Designing a minibinder for a DUF4253 protein

The target is a DUF4253 domain-containing protein from Pseudanabaena.

Target sequence: MDKYQVLRDTGTNAPNYDLETEDIINWLSKWDAQYGISIDNVEEDALDIFFLNLPEDLTELAIDIYKLCPDTIDQHFGCIGDLLEEMEASEQDIPENFQEFVKDIDFNDENYGFELLKRSLTLNKSVGLWWD

Starting binder: PPFRFPRSARLRFLAVAPDGEVIDVDLDLNGSIGLAEFDELELEVDRDDDGARVRVTLRVKDVDVIGVLRLSEERLERLLDALEKARRERAARR

Predicted structure:
């Protein structure tokens, strides 16, 4: 039984994005061949991916992740600028580890979320995917 | 054509707690996440030409955590529908 059978048994898919279970498996199989992956926490609308071998340049992978799961940017990493504005407006101190994570980011660059995704991939060697 | 129906208003976002801690929030409003995991979810919506900036306040016991999302109108509608459903289910348990 292959490692993707858990997605078939669970029925993992994303109807709002026209992604059937096999579409998702095709993306994962590509990444497994390129990077080596393991899969965990599979649900009907979410899963976690751990990468064994990441390249030095993560741009292609970050773009692929966005194509498969736009919310990694649109609802998560691409919203960090808005979160920082909220913290400033509420006069909250920004934790030192979060300051380091976002250091030198140009939040006026509409693509800043991709840079943060790449930083997260470097730090965690993993990404969570989810679809509404 | 295959039948597809949205099953989840799944959201993952970064939020800030009152002490400034940044946390990763994972909400599944259509599944078995209970209103027992949080006491209240409040949205402040500011719409523009391209969608909405949504300030989310999530209360857990005595603690409010605050996140900010940018949602298309379609996604905002799905979120609001899921919240209405969750509130109805909570009211029905009384």
């Amino acid at each position: 039984m292959d490692k993707y059978q858990v997605l078939r048994d669970t029925g993992t898919n994303a109807p709002n994005y026209d992604l059937e279970t096999e579409d998702i498996i095709n993306w994962l199989s590509k990444w497994d061949a390129q990077y080596g992956i393991s899969i965990d926490n599979v649900e009907e609308d979410a899963l976690d991916i751990f990468f064994l071998n990441l390249p030095e340049d993560l741009t292609e992978l970050a773009i692929d992740i966005y194509k498969l799961c736009p919310d990694t940017i649109d609802q998560h990493f691409g919203c960090i600028g808005d979160l920082l504005e909220e913290m400033e407006a509420s006069e909250q101190d920004i934790p030192e580890n979060f300051q380091e994570f976002v250091k030198d980011i140009d939040f006026n660059d509409e693509n800043y979320g991709f840079e943060l995704l790449k930083r997260s991939l470097t730090l965690n060697k993993s990404v969570g995917l989810w679809w509404d | 054509p295959p039948f597809r129906f949205p099953r989840s208003a799944r959201l993952r976002f970064l939020a800030v707690a009152p002490d400034g801690e940044v946390i990763d929030v994972d909400l599944d409003l259509n599944g078995s996440i209970g209103l027992a995991e949080f006491d209240e979810l409040e949205l402040e919506v500011d719409r523009d030409d391209d969608g909405a900036r949504v300030r989310v306040t999530l209360r857990v016991k005595d603690v409010d955590v605050i996140g900010v999302l940018r949602l298309s109108e379609e996604r905002l509608e799905r979120l609001l529908d899921a919240l209405e459903k969750a509130r109805r289910e909570r009211a029905a348990r009384r």

All structures and changes in binding described here are predicted, not measured.

1. The binder's Arg55, on strand 4, forms a salt bridge with the target's Glu86. With aspartate in place of Arg55, is predicted binding worse than for the starting design? Yes, it is worse. Asp55 finds no steady partner, and although the binder's Arg53 picks up Glu86, the likely cost is a negative charge where a positive one suited the target.

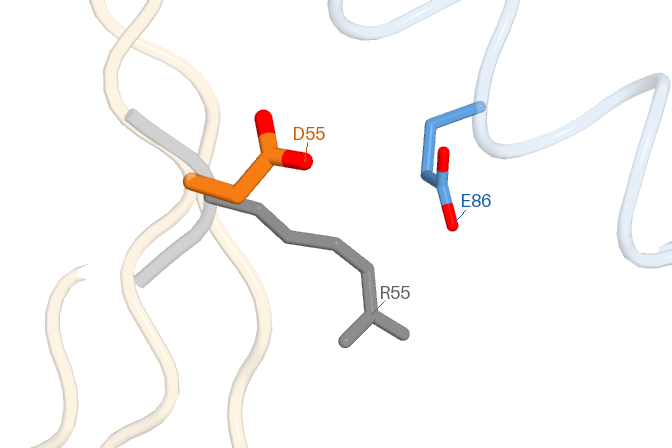
Aspartate in place of Arg55 near the target's Glu86, with the old side chain gray, the new one orange and target residues blue. In every panel, a dashed line is a polar contact in that particular model; a bond that most other predictions lack is treated as absent in the text.

2. Glu21, on binder strand 2, only grazes the target's Pro95. Does predicted binding rise with leucine in place of Glu21? No, it falls. Leucine makes no more of Pro95 than glutamate did, and the contacts do not clearly explain the loss.

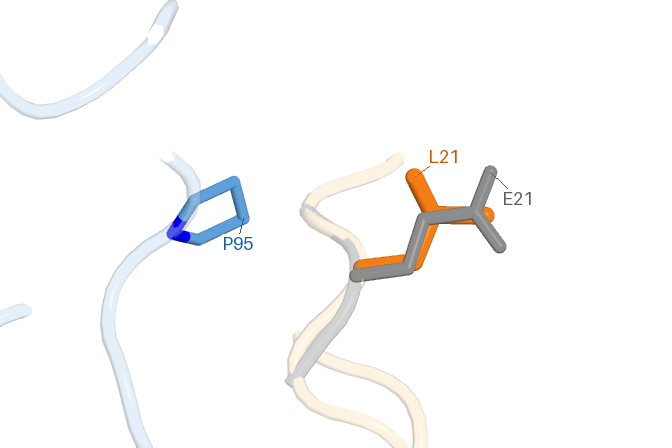
Leucine in place of Glu21, with the target's Pro95.

3. Leu14, on binder strand 1, rests against the target's His76, Ile80 and Phe98. Is it true that a mutant with phenylalanine in place of Leu14 should bind about as well as the best design so far? No, it is predicted to bind better, and the replacement is kept. Phe14 holds His76 and Ile80 and trades Phe98 for Phe77; its broad ring probably fills this largely hydrophobic patch more fully.

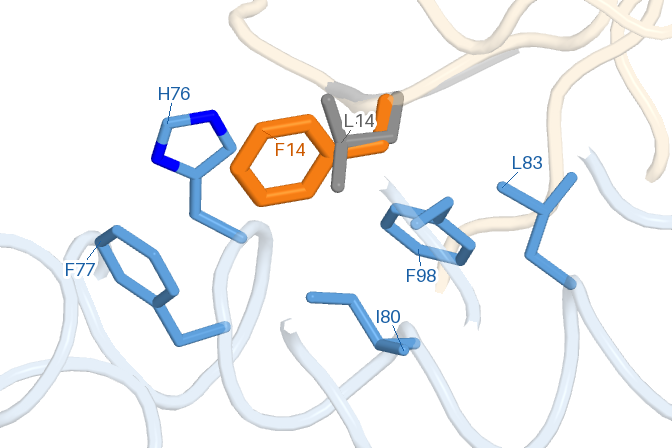
Phenylalanine in place of Leu14, with the target's His76, Phe77, Ile80, Leu83 and Phe98.

4. Asp24, on binder strand 2, hydrogen-bonds to the target's His76. With tyrosine in place of Asp24, is predicted binding worse than for the best design so far? Yes, far worse. Tyrosine leans on His76 without the hydrogen bond, and the binder's Arg7 and Leu71 lose contacts too. A small polar partner seems to suit this histidine better than a bulky ring.

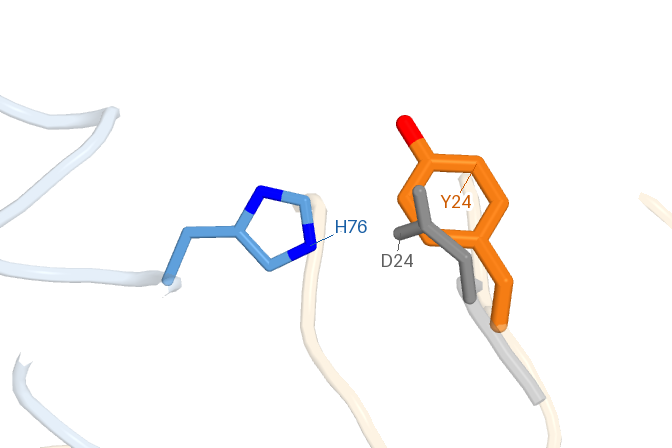
Tyrosine in place of Asp24, with the target's His76.

5. Ala15, on binder strand 1, brushes the target's Leu83. Does computed binding rise with leucine in place of Ala15? No, it falls sharply. Leu15 makes no lasting target contact, and the binder's Pro18 loses its backbone hydrogen bond to the target's Gln92. The larger side chain may lack room and shift the strand.

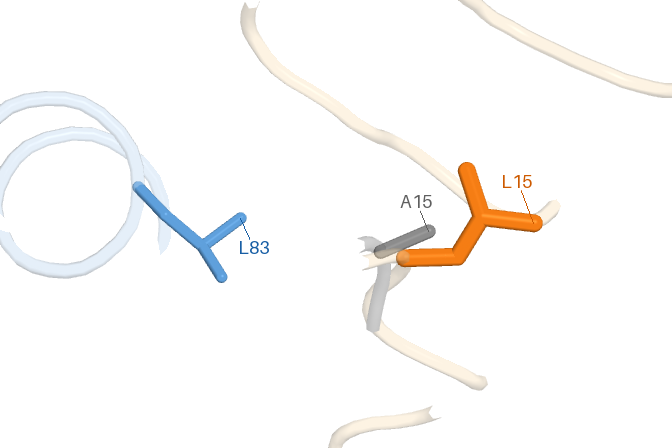
Leucine in place of Ala15, with the target's Leu83.

6. Phe13, also on binder strand 1, lightly touches the target's Gln75 and His76. Should a mutant with leucine in place of Phe13 bind about as well as the best design so far? Yes, the prediction is about equal, so Phe13 stays. Leucine skims the same residues, suggesting that the ring adds little here.

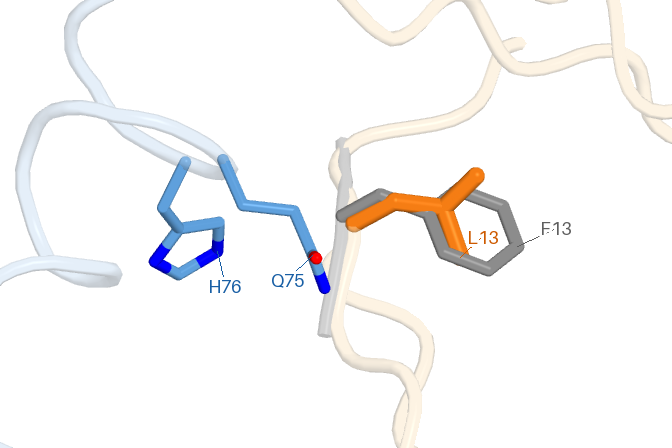
Leucine in place of Phe13, with the target's Gln75 and His76.

7. Leu71, on binder strand 5, lies against the target's Gln75. Does threonine in place of Leu71 make predicted binding worse? No, it is equivalent, and leucine is retained. Threonine hydrogen-bonds to Gln75, which plausibly makes up for the lost packing.

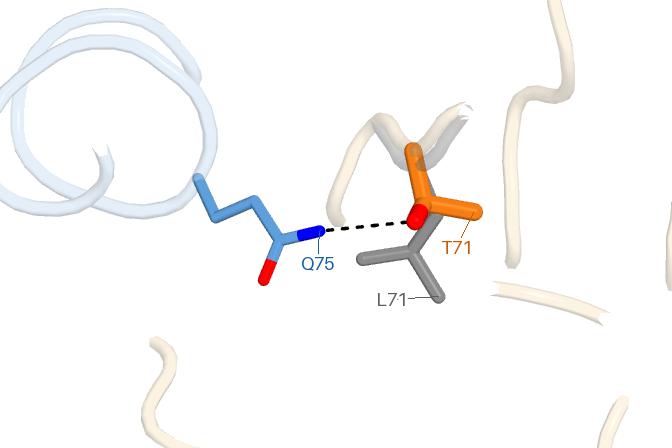
Threonine in place of Leu71, with the target's Gln75.

8. The binder's Phe14 sits against the target's His76, Phe77 and Ile80. Does modelled binding rise with isoleucine in place of Phe14? No, it falls. Ile14 keeps His76 and Ile80 and reaches Leu83, but misses Phe77, as leucine did. Hydrophobicity alone appears insufficient: both smaller side chains do less well than the ring.

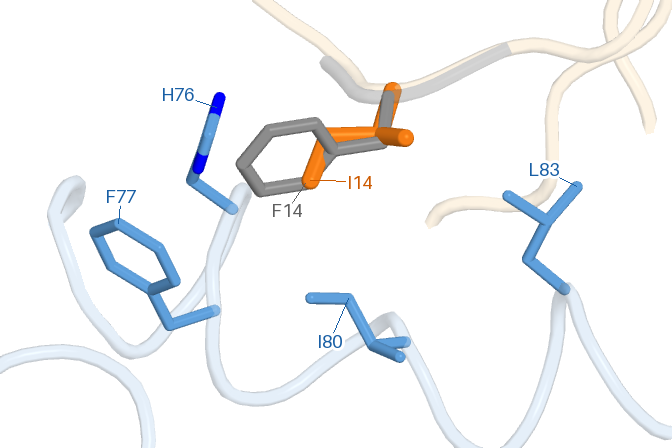
Isoleucine in place of Phe14, with the target's His76, Phe77, Ile80 and Leu83.

9. Arg53, on binder strand 4, forms salt bridges with the target's Asp82 and Glu86. Is a mutant with lysine in place of Arg53 expected to match the best design so far? Yes, roughly, and arginine stays. Lys53 merely rests on Asp82, so those bridges seem dispensable, at least while a positive charge remains nearby.

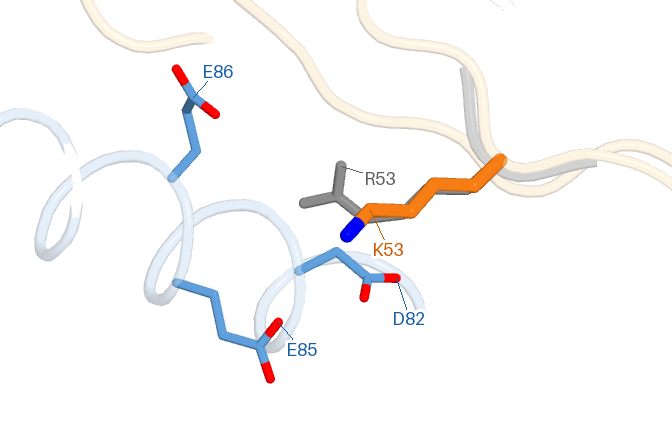
Lysine in place of Arg53, with the target's Asp82, Glu85 and Glu86.

10. Arg12, on binder strand 1, packs against the target's His76 and Trp130. Is predicted binding worse with lysine in place of Arg12? No, it is about the same, and the replacement is not kept. Lysine lets go of His76 but still lies on Trp130, which may be content with either long, positive side chain.

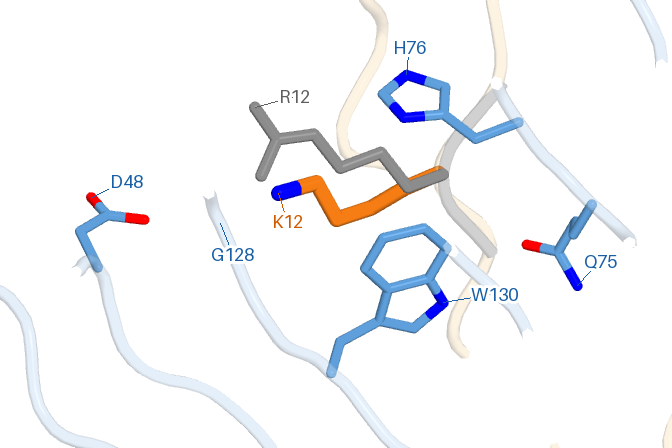
Lysine in place of Arg12, with the target's Asp48, Gln75, His76, Gly128 and Trp130.

11. Gly67, on binder strand 5, makes only slight contact with the target's Leu83. Does predicted binding rise with histidine in place of Gly67? No, it falls steeply. The mutant has no reliably modelled position on the target, so its contacts cannot be read. One possibility is that a ring will not fit where the strand approaches the target's helix.

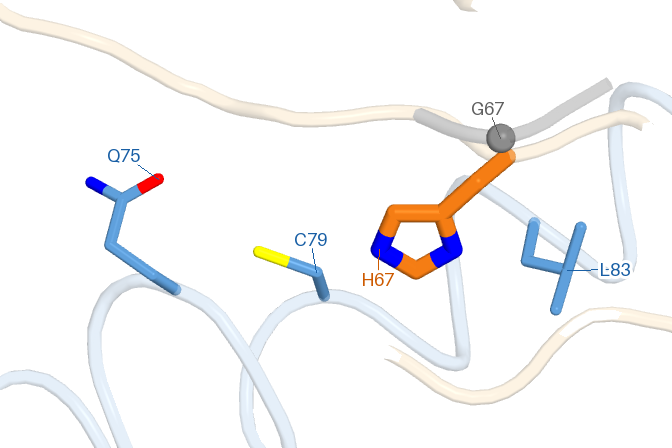
Histidine in place of Gly67, with the target's Gln75, Cys79 and Leu83.

12. Arg4, in the binder's opening loop, skims the target's Gly11, Asn13 and Glu44. Should a mutant with alanine in place of Arg4 bind about as well as the best design so far? Yes, they are predicted to be alike, and Arg4 remains. Alanine has no steady target contact, implying that those light touches contribute little.

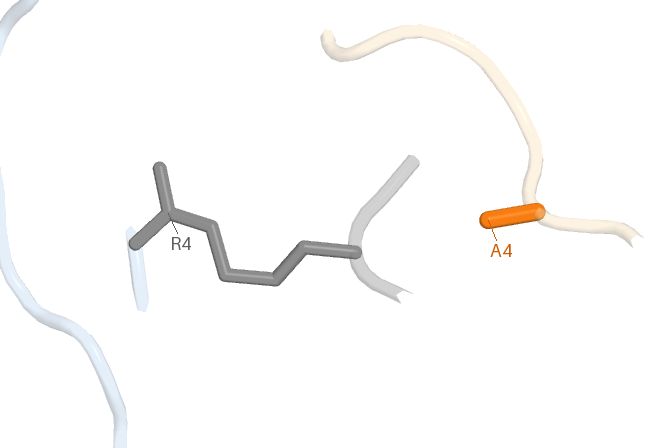
Alanine in place of Arg4, with the old binder laid onto the new pose and no target residue close enough to draw.

13. With leucine in place of Arg4, the same loosely engaged binder residue, is predicted binding worse? No, it is equivalent, and the design is unchanged. Leucine also finds no lasting partner, so neither charge nor size seems to matter much here.

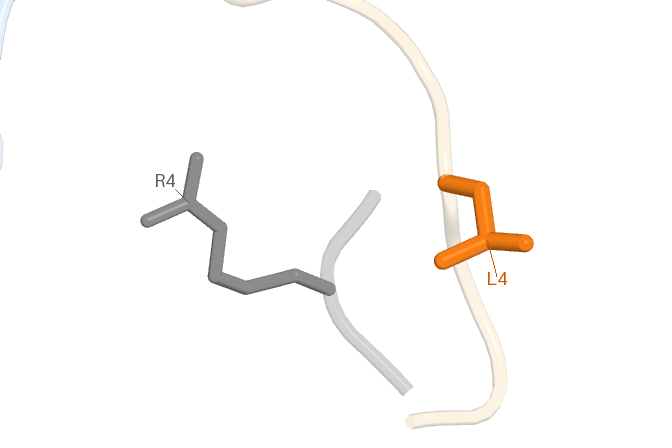
Leucine in place of Arg4, with the old binder overlaid on the new pose and no target residue near enough to show.

14. Arg7, in that binder loop, hydrogen-bonds to the target's Asn13 and the backbone of Glu44, and rests on Asp45. Does computed binding rise with methionine in place of Arg7? No, it stays flat, and arginine is retained. Met7 holds none of these contacts, but the binder's Arg4 settles on the target's Glu44, and its Ser8 reaches the target's Trp131 and Asp132. The loop may compensate by rearranging.

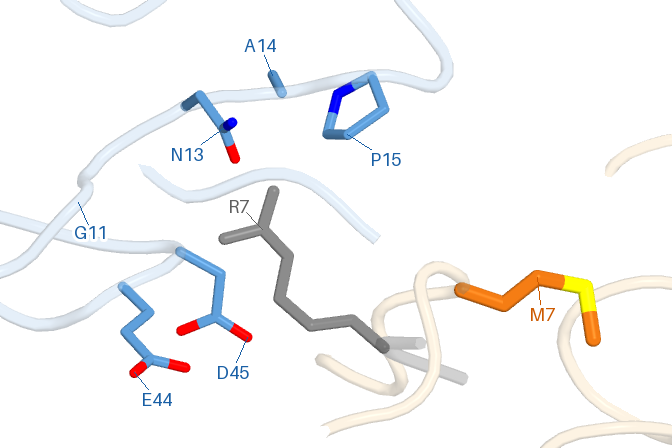
Methionine in place of Arg7, with the target's Gly11, Asn13, Ala14, Pro15, Glu44 and Asp45.

15. The binder's Ala15 just reaches the target's Leu83 from strand 1. Should a mutant with glycine in place of Ala15 bind about as well as the best design so far? No, it is predicted to bind better, and the replacement is carried forward. Gly15 still only grazes Leu83, while the binder's Arg75 and Arg78 gain contacts with the target's Gln75 and Asn16, respectively. Since leucine did so poorly here, less bulk probably lets the binder settle more comfortably.

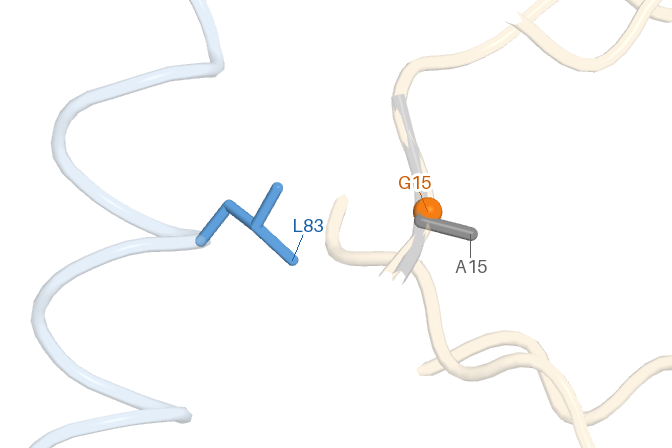
Glycine in place of Ala15, with the target's Leu83.

16. Arg75, on the binder's helix, forms salt bridges with the target's Asp71 and Asp132 and hydrogen-bonds to its Gln75. Is predicted binding worse with lysine in place of Arg75? No, it is equivalent, and arginine stays. Lysine preserves the Asp71 bridge and the Gln75 bond and still touches Asp132, so either positive residue appears to serve.

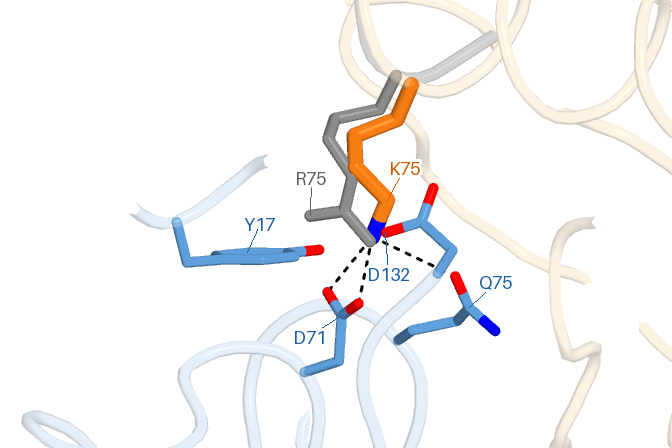
Lysine in place of Arg75, with the target's Tyr17, Asp71, Gln75 and Asp132.

The best design overall carries phenylalanine in place of Leu14 and glycine in place of Ala15. It is predicted to bind far better than the starting design, and its interface is modelled with confidence.

Final binder: PPFRFPRSARLRFFGVAPDGEVIDVDLDLNGSIGLAEFDELELEVDRDDDGARVRVTLRVKDVDVIGVLRLSEERLERLLDALEKARRERAARR

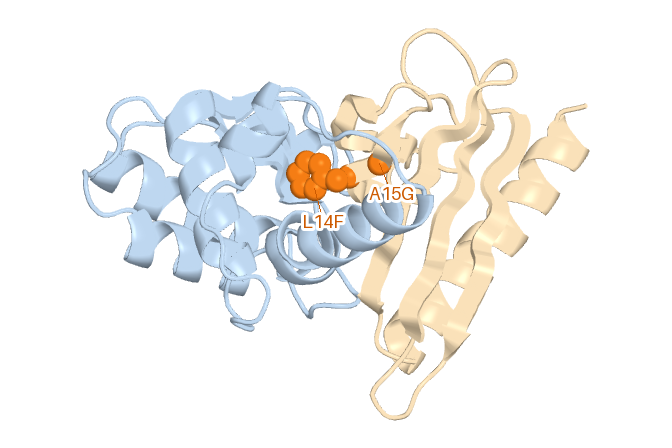
The final complex, with the target pale blue, the binder pale orange and the side chains that differ from the start as orange spheres.

For this target, the predictions favor an aromatic ring at binder position 14, against the target's His76, Phe77 and Ile80, and glycine at binder positions 15 and 67, near the target's Leu83. The binder's Val16, Val22 and Val68 extend the hydrophobic contact over the target's Leu83, Met87 and Phe98, though they were never varied.

Around that core, the predictions favor aspartate at binder position 24 for the target's His76, and arginine at 55 for its Glu86. Lysine does as well as arginine at binder positions 12, 53 and 75, while 4, 7, 13 and 71 tolerate the replacements tried. The changes to avoid in the binder are bulk at 15, 24 or 67, a negative charge at 55, a smaller aliphatic side chain at 14 and, for unclear reasons, leucine at 21.